The target is a tyrosine-type recombinase/integrase from a Planctomycetota bacterium, or possibly one domain of it. The site combines a helical surface of hydrophobic residues, histidines and arginines with neighbouring loops, one rich in acidic residues, leucines and prolines.

Target sequence: MLYEDMETYIAHCATTRWSPAMVRTTTYRMQPFLRWLTERGFVRWADISSHDLDAFMGDLLDKGLVRGTRRNYAWVIRELFAWLARRGRVLVDPALDLHEVIVEGDEPLLPAPLSEDEVARIFDLLPSRTATDLRNRLHIELLYGCALRLSESVDLDVSDLDLRERTVLVRGGKGDKDRCVPMMRGVLAATKDYLAVRRLLVQGPDHGALLLGRHGERLHKKIIANLLGRISKLLGKRVHPHLLRHSLAVHLLRNNVDIRVIQEILGHANLDTTKTYLRLVPGHLREDYDKAMPPIAVEMPRG

Starting minibinder, 74 residues: MIDEVIKIKDKFLEKLGSEEAKGLTKEELNDFYDDVMIIIDALVYVLGTPEERKEGIKQMYEMRRRYKKFIASL

The predicted pose of the binder on its target:
Amino acid sequence: MLYEDMETYIAHCATTRWSPAMVRTTTYRMQPFLRWLTERGFVRWADISSHDLDAFMGDLLDKGLVRGTRRNYAWVIRELFAWLARRGRVLVDPALDLHEVIVEGDEPLLPAPLSEDEVARIFDLLPSRTATDLRNRLHIELLYGCALRLSESVDLDVSDLDLRERTVLVRGGKGDKDRCVPMMRGVLAATKDYLAVRRLLVQGPDHGALLLGRHGERLHKKIIANLLGRISKLLGKRVHPHLLRHSLAVHLLRNNVDIRVIQEILGHANLDTTKTYLRLVPGHLREDYDKAMPPIAVEMPRG
Amino acid sequence: MIDEVIKIKDKFLEKLGSEEAKGLTKEELNDFYDDVMIIIDALVYVLGTPEERKEGIKQMYEMRRRYKKFIASL
């Protein structure tokens, strides 16, 4: 019954204006479908429900077939049941709304992290002529080399930096604990370079914000977002603040940094701990990173 | 590696249901979710075999579904 109707259908397809390749492809797709049906004891088309067809599409997914192939199966099955319905073999077309399920995992959920070469390229694209240039360079160093959230970076005060211990205090928000993250060697150098000229951006009373705008105010997050937009165009790859943070996490893990330390750097990944491990081992983390990621030499602008 | 991914995901989802989470703003919750997602992705991307990567990605999508459902309920 199923095989006879299938042979009749394939013969019908061969008499249409379909190319020989389309007929071969249809025939090829129908054989696994028909086998699947017979293995499950189906003998009549009228017994096949939309739930049964969804189960077949699920099986294709479980076997790892790509979306394009699963879409082709859905189309072939829809055409078959439309033909069966015209011939009176089914009263209700169970395939009327059959589509491939777009599933989680057809695409990566997060964009790929930056490579070491791409990070180096970003810093090559940054000028170093003005106080604003050095501020921008430090800002990118903080987002990457300290994995700061954008809001955390602009909320830093000068007093949050300890150049002797080479640490950045990230003050906790509502109910969160402070965390202390190490300065990578690029961050320290960029900090020294910027602090030497920071006063040039101060206008009026100095309220202590680390990163200053043109009028001496605490830098607005949009300034660095716009800079990253320009860098993205020049690099040919979209760079967002979260991508820098994501890239550091990947780079640290590749360099055998303990995942719990990475979680502490990021601030919230382990909810059952109240201890700040970074406070206990900031030099250790800095040493591990420095072994794996040698500093890039950056020449100071000399007037 | 998959066992650690599932453990991290389950701890995140458990914390969402806690009294402590009720005191968090939507922005604070999104920051927490983003950090957990970064950690899981790094584990999957760096340490996963092709088969483990497929399973890890499925875990990440499940976590996103449940997080989005939680946020919508607020």
């Amino acid at each position: 019954m199923l095989y006879e109707d299938m042979e009749t259908y394939i013969a019908h397809c061969a008499t249409t204006r379909w190319s020989p390749a389309m007929v071969r492809t249809t025939t090829y797709r129908m054989q696994p479908f028909l086998r699947w049906l017979t293995e499950r004891g189906f003998v009549r088309w009228a017994d096949i429900s939309s739930h049964d067809l969804d189960a077949f599409m699920g099986d294709l997914l479980d076997k790892g077939l790509v979306r394009g192939t699963r879409r082709n199966y859905a189309w072939v099955i829809r055409e078959l049941f439309a033909w069966l319905a015209r011939r009176g073999r089914v009263l209700v077309d169970p395939a009327l709304d059959l589509h491939e399920v777009i599933v989680e995992g057809d695409e990566p959920l997060l964009p790929a992290p930056l490579s070491e070469d791409e990070v180096a390229r970003i810093f090559d694209l940054l000028p170093s002529r003005t106080a604003t240039d050095l501020r921008n360079r430090l800002h990118i160093e903080l987002l990457y080399g300290c994995a700061l959230r954008l809001s955390e970076s602009v909320d830093l005060d000068v007093s949050d930096l300890d150049l002797r211990e080479r640490t950045v205090l990230v003050r906790g928000g509502k109910g969160d604990k402070d965390r202390c993250v190490p300065m990578m060697r690029g961050v320290l150098a960029a900090t020294k370079d910027y602090l030497a000229v920071r006063r040039l951006l101060v206008q009026g009373p100095d309220h202590g914000a680390l990163l200053l705008g043109r009028h001496g105010e605490r830098l607005h997050k949009k300034i660095i977002a716009n800079l990253l937009g320009r860098i993205s165009k020049l690099l040919g790859k979209r760079v967002h603040p979260h991508l820098l943070r994501h890239s550091l996490a990947v780079h640290l893990l590749r360099n055998n940094v303990d995942i719990r330390v990475i979680q502490e750097i990021l601030g919230h990944a382990n909810l059952d701990t109240t201890k700040t491990y970074l406070r206990l081992v900031p030099g250790h983390l800095r040493e591990d990173y420095d072994k794996a990621m040698p500093p890039i030499a950056v020449e100071m602008p000399r007037g | 590696m998959i066992d650690e991914v599932i453990k991290i995901k389950d701890k995140f989802l458990e914390k969402l249901g806690s009294e402590e989470a009720k005191g968090l703003t939507k922005e604070e919750l999104n920051d927490f979710y983003d950090d957990v997602m970064i950690i899981i992705d790094a584990l999957v991307y760096v340490l996963g075999t092709p088969e483990e990567r497929k399973e890890g990605i499925k875990q990440m999508y499940e976590m996103r579904r449940r997080y989005k459902k939680f946020i919508a309920s607020l």

The structures and all effects on binding described here come from computational prediction, not from measurement.

The starting binder lays helix 3 across the site, with its Asp35 forming salt bridges to target Arg149 and Arg245, while helix 4 lies against the target loop around Leu109. Each candidate is compared with the reference, the best design up to that point. Residues belong to the binder unless marked as the target's.

The first candidate, Y61R, replaces a helix 4 tyrosine that rests against target Glu104, Gly105 and Leu109 and hydrogen-bonds to the target Glu107 backbone. The substitution is predicted to be deleterious. Arginine bonds to the target Gly105 backbone instead, and both it and Arg65 lose contact with target Glu104. The ring's fit probably matters more than adding positive charge beside this acidic loop.

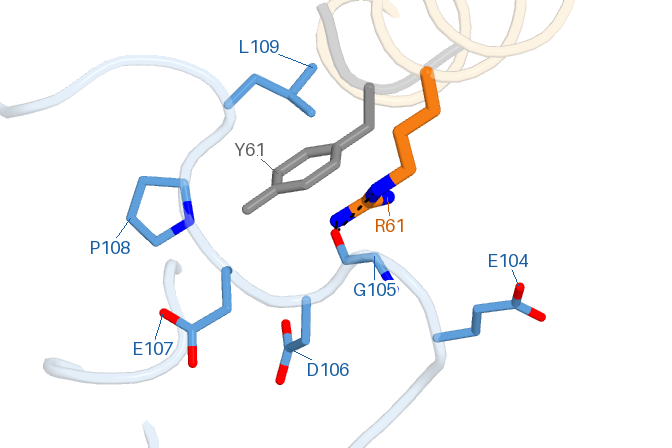
Y61R beside target Glu104 to Leu109, with the old side chain gray, the new one orange and target residues blue. In every panel, a dashed line is a polar contact in that particular model; a bond that most other predictions lack is treated as absent in the text.

D31N alters a helix 3 aspartate that leans on target Arg149. It is expected to enhance affinity and becomes the reference. Asn31 keeps that contact, while Ile38, Leu43 and Tyr45 gain contacts with target His242, Leu253 and Val250, respectively. The aspartate has no salt bridge to lose, and a neutral amide may let the helix settle more closely.

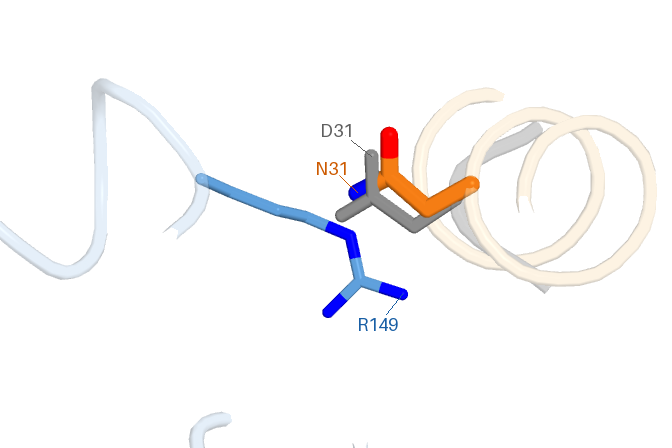
D31N next to target Arg149.

Asp41, on helix 3, touches target Leu110 and hydrogen-bonds to target His246. Its substitution D41V is expected to reduce affinity sharply. Valine still touches the histidine but loses the hydrogen bond and the leucine contact, suggesting that this spot needs a polar partner.

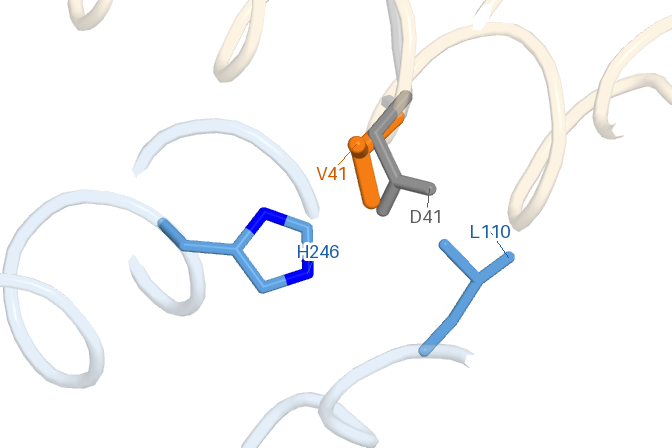
D41V with target Leu110 and His246.

K15P replaces a helix 1 lysine that has no stable contact with the target. This candidate is predicted to be deleterious. Proline reaches target Leu271, but among other rearrangements Asp35 loses its contact with target His268. Proline lacks a backbone amide hydrogen and may distort the helix.

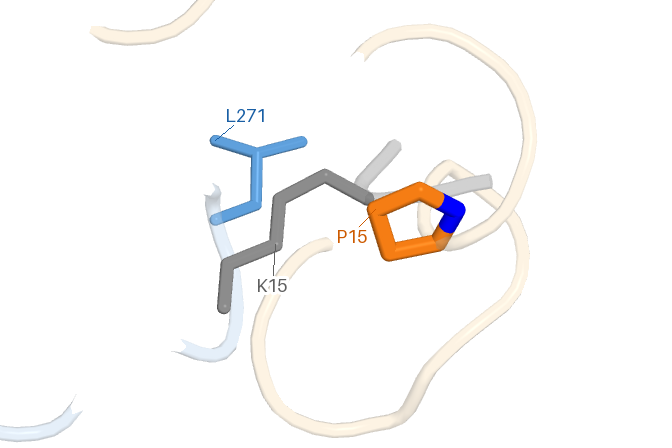
K15P near target Leu271.

On helix 4, K54P changes another lysine without a consistent target partner. The substitution is expected to reduce affinity. Proline finds no partner either, the binder shifts on the target, and Tyr45 leaves target Pro113 and Val250. A disturbed helix could explain these effects at a distance.

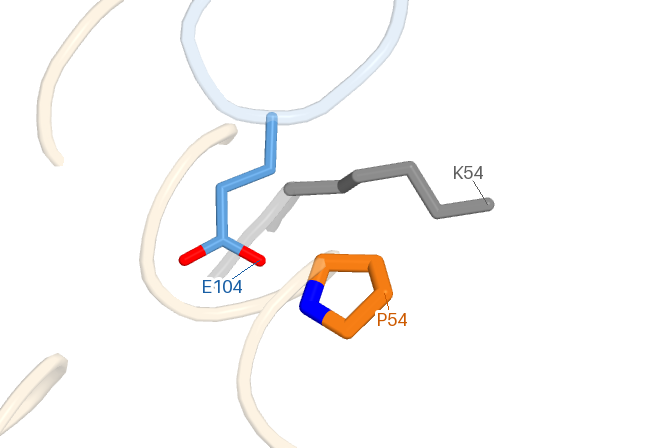
K54P with target Glu104.

E28D shortens a helix 3 glutamate lying near the similarly charged target Asp176. The change is predicted to be neutral, so Glu28 stays. Aspartate remains near the same negative charge, presumably leaving the electrostatics much as before.

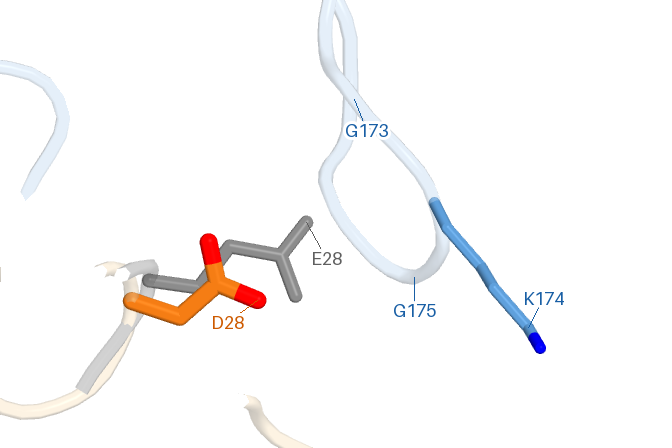
E28D beside target Gly173, Lys174 and Gly175.

N31F puts an aromatic ring in place of the asparagine resting on target Arg149. It is predicted to be deleterious. Phenylalanine keeps the contact and adds a backbone hydrogen bond to that arginine, but Tyr45 loses target Pro113 and Val250. Since asparagine outperforms both aspartate and phenylalanine, a compact, uncharged side chain may seat helix 3 best.

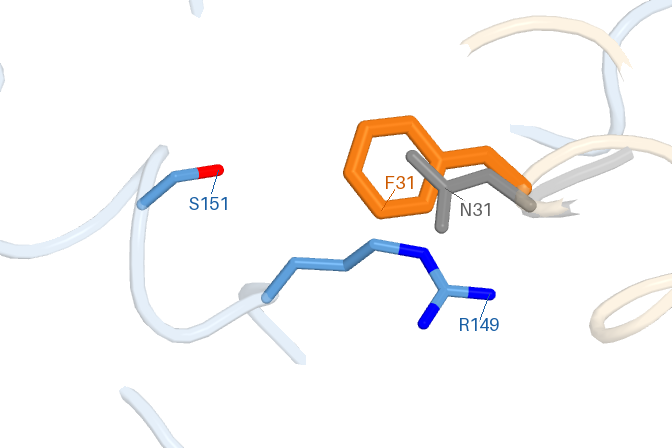
N31F with target Arg149 and Ser151.

Y45R exchanges the helix 3 tyrosine that lies against target Pro113 and Val250. The substitution is predicted to be beneficial and joins D31N in the reference. Arginine keeps the proline contact and hydrogen-bonds to the backbone of target Leu110 and Pro111. Elsewhere, Ile57 gains target Glu107 and Pro108 and Ile38 gains target Arg245, although Val46 loses target Val250. Arginine's long reach and multiple hydrogen-bond donors probably suit the loop's exposed carbonyls.

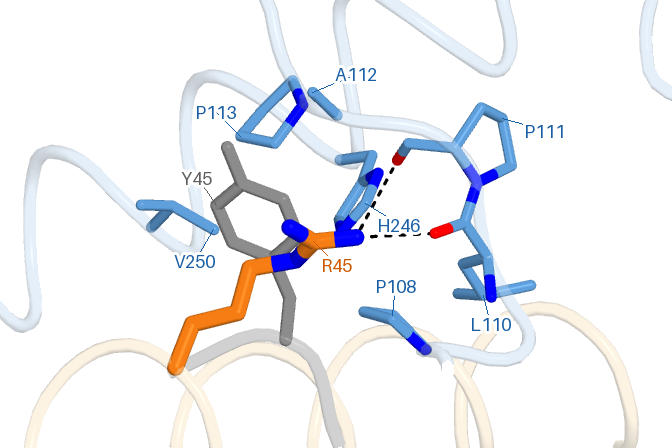
Y45R among target Leu110, Pro111, Pro113 and Val250.

In this reference, Lys68 on helix 4 touches target His51, hydrogen-bonds to its backbone and forms a salt bridge with target Asp54. K68N is expected to leave affinity about unchanged and is not kept. Asparagine bonds to the target Asp54 backbone and touches target Ala55, while Arg64 gains target Val101 and Ile102. These new contacts may offset the lost salt bridge.

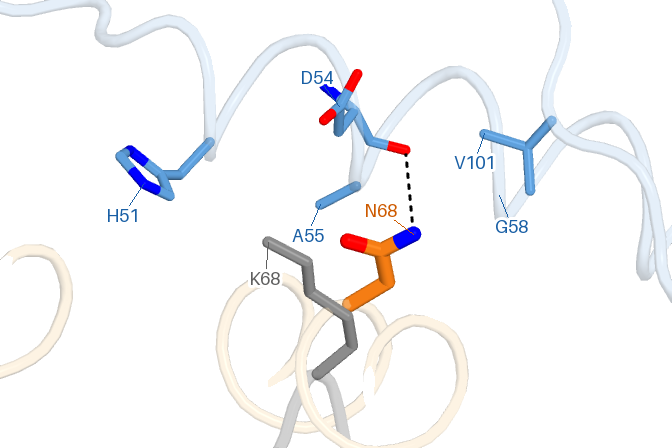
K68N with target His51, Asp54 and Ala55.

E28K reverses the charge of Glu28, which now only grazes target Lys174. This candidate is predicted to be neutral, and the reference stands. Lysine forms a salt bridge with target Asp176 and bonds to the target Lys174 backbone, while Lys15 loses its packing against target Asn270. The new polar interactions may do little more than replace those with water.

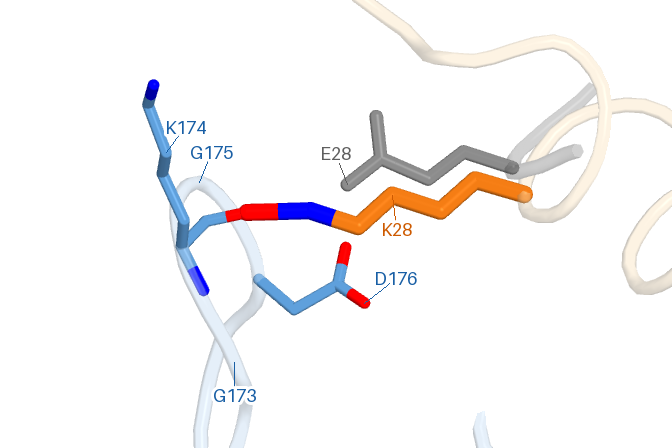
E28K beside target Lys174 and Asp176.

Y61R returns on the current reference, where Tyr61 hydrogen-bonds to the target Glu107 backbone and lies against target Leu109. It is again expected to reduce affinity. Arginine retains only the leucine contact, and Lys15 and Leu43 lose target Asn270 and Leu253, respectively. The bond to target Glu107 disappears in both backgrounds, suggesting that it contributes to tyrosine's advantage.

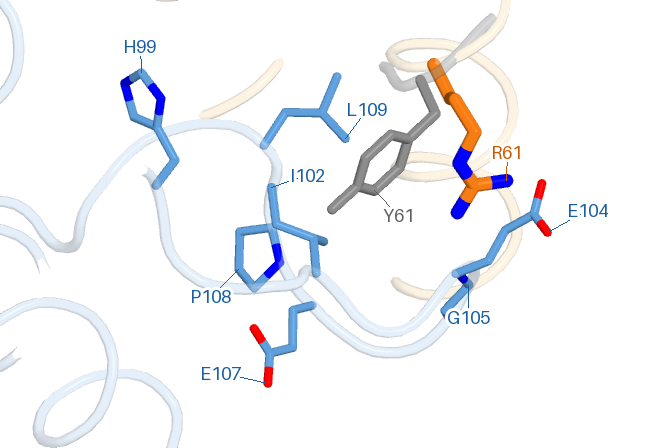
Y61R with target Glu107, Pro108 and Leu109.

A42Y enlarges a helix 3 alanine that sits against target Val250. The substitution is predicted to be strongly deleterious. The candidate cannot be placed reliably on the target, so its contacts are unknown. Most likely, a space that accommodates a methyl group has no room for a phenol ring.

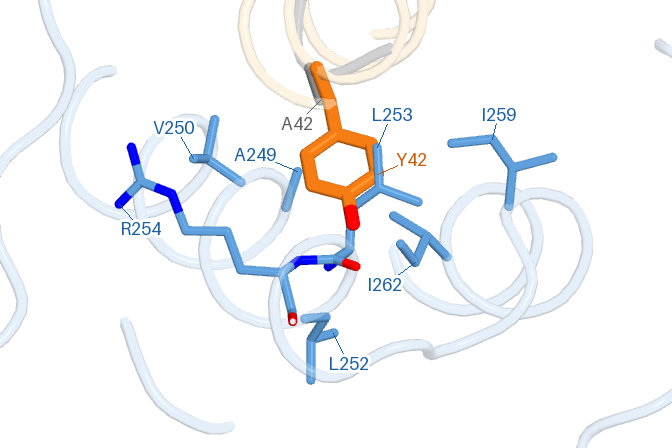
A42Y overlaid on the reference's pose, near target Val250, Leu253 and Ile259.

F32M replaces a helix 3 phenylalanine in contact with target Leu271. Little change in affinity is expected, and Phe32 stays. Methionine only brushes target Asn270, and Lys15 loses its hydrogen bond to that residue. The aromatic contact appears to contribute little.

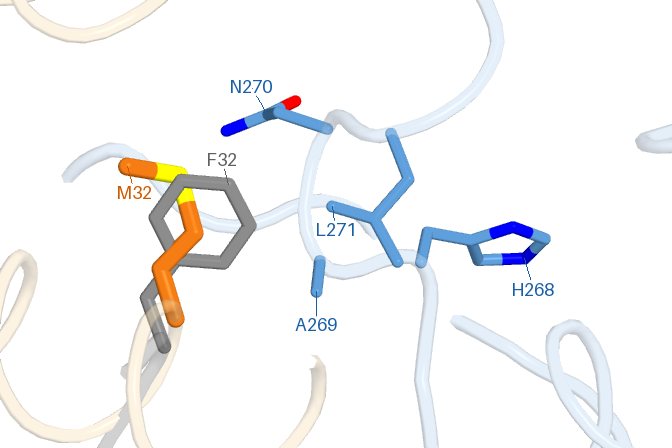
F32M near target Asn270 and Leu271.

Y33A trims the neighbouring tyrosine, which rests on target His51. It is predicted to be neutral and is not adopted. Alanine makes no lasting target contact, while Arg64 gains target Ile102 and Leu43 loses target Leu253. This ring seems dispensable.

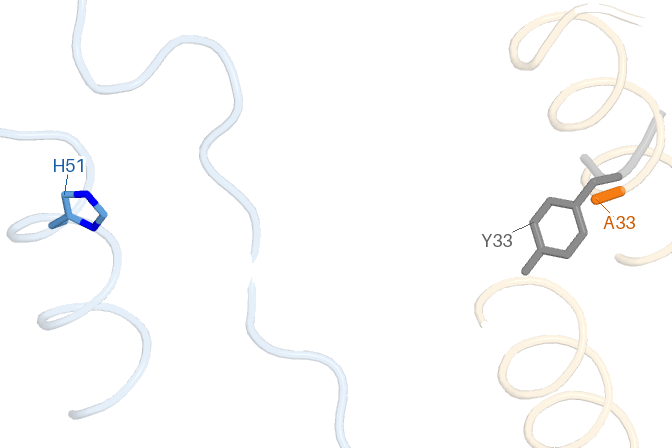
Y33A with target His51.

I57H changes a helix 4 isoleucine that touches target Glu107 and Pro108. Affinity is expected to stay about the same, so Ile57 remains. Histidine keeps both contacts and bonds to the target Gly105 backbone, but Lys15 loses its bond to target Asn270 and Phe32 leaves target Leu271. The gains and losses may cancel.

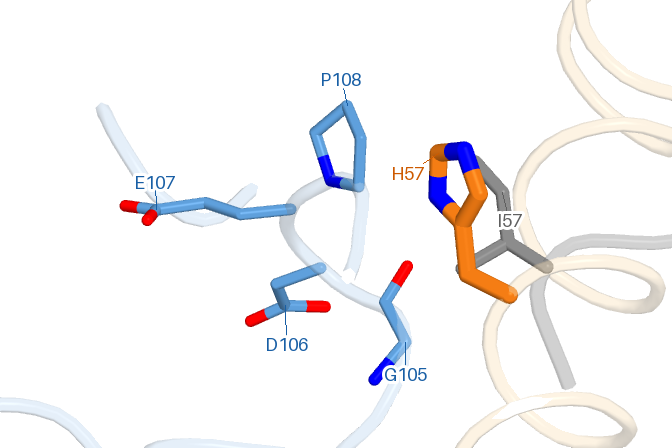
I57H beside target Gly105 to Pro108.

The best design overall carries D31N and Y45R. It is predicted to bind far better than the starting design, with a confidently modelled interface.

Final sequence: MIDEVIKIKDKFLEKLGSEEAKGLTKEELNNFYDDVMIIIDALVRVLGTPEERKEGIKQMYEMRRRYKKFIASL

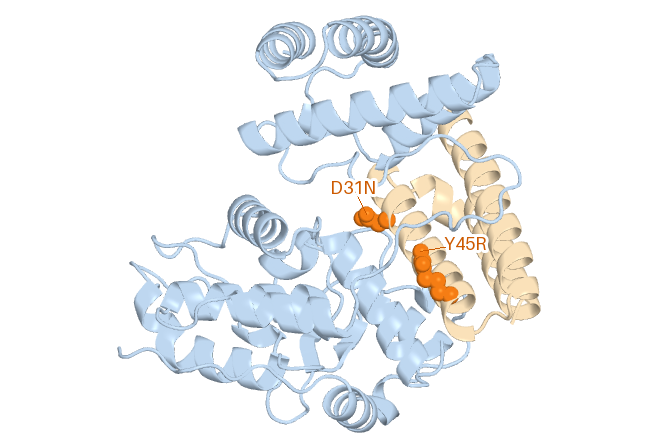
The final complex, with the target pale blue, the binder pale orange and the side chains changed by D31N and Y45R as orange spheres.

For this target, the predictions favor a helix 3 that combines close hydrophobic packing with well-placed polar groups. Ile38, Ile39, Leu43 and Val46 cover the target's helical surface, and Asp35 pairs with target Arg149 and Arg245, although no candidate tests these positions. The substitutions point to a compact neutral amide at 31, a hydrogen-bonding aspartate at 41 for target His246, and a small side chain at 42. Along the target loop, they favor side chains that bond to its backbone: arginine at 45 and tyrosine at 61.

Positions 28, 32, 33, 57 and 68 tolerate the substitutions tried, and an added hydrogen bond or salt bridge there does not by itself improve predicted affinity. The predictions argue against proline at helical positions 15 and 54, a bulky ring at 31 and arginine at 61, and most strongly against valine at 41 and tyrosine at 42.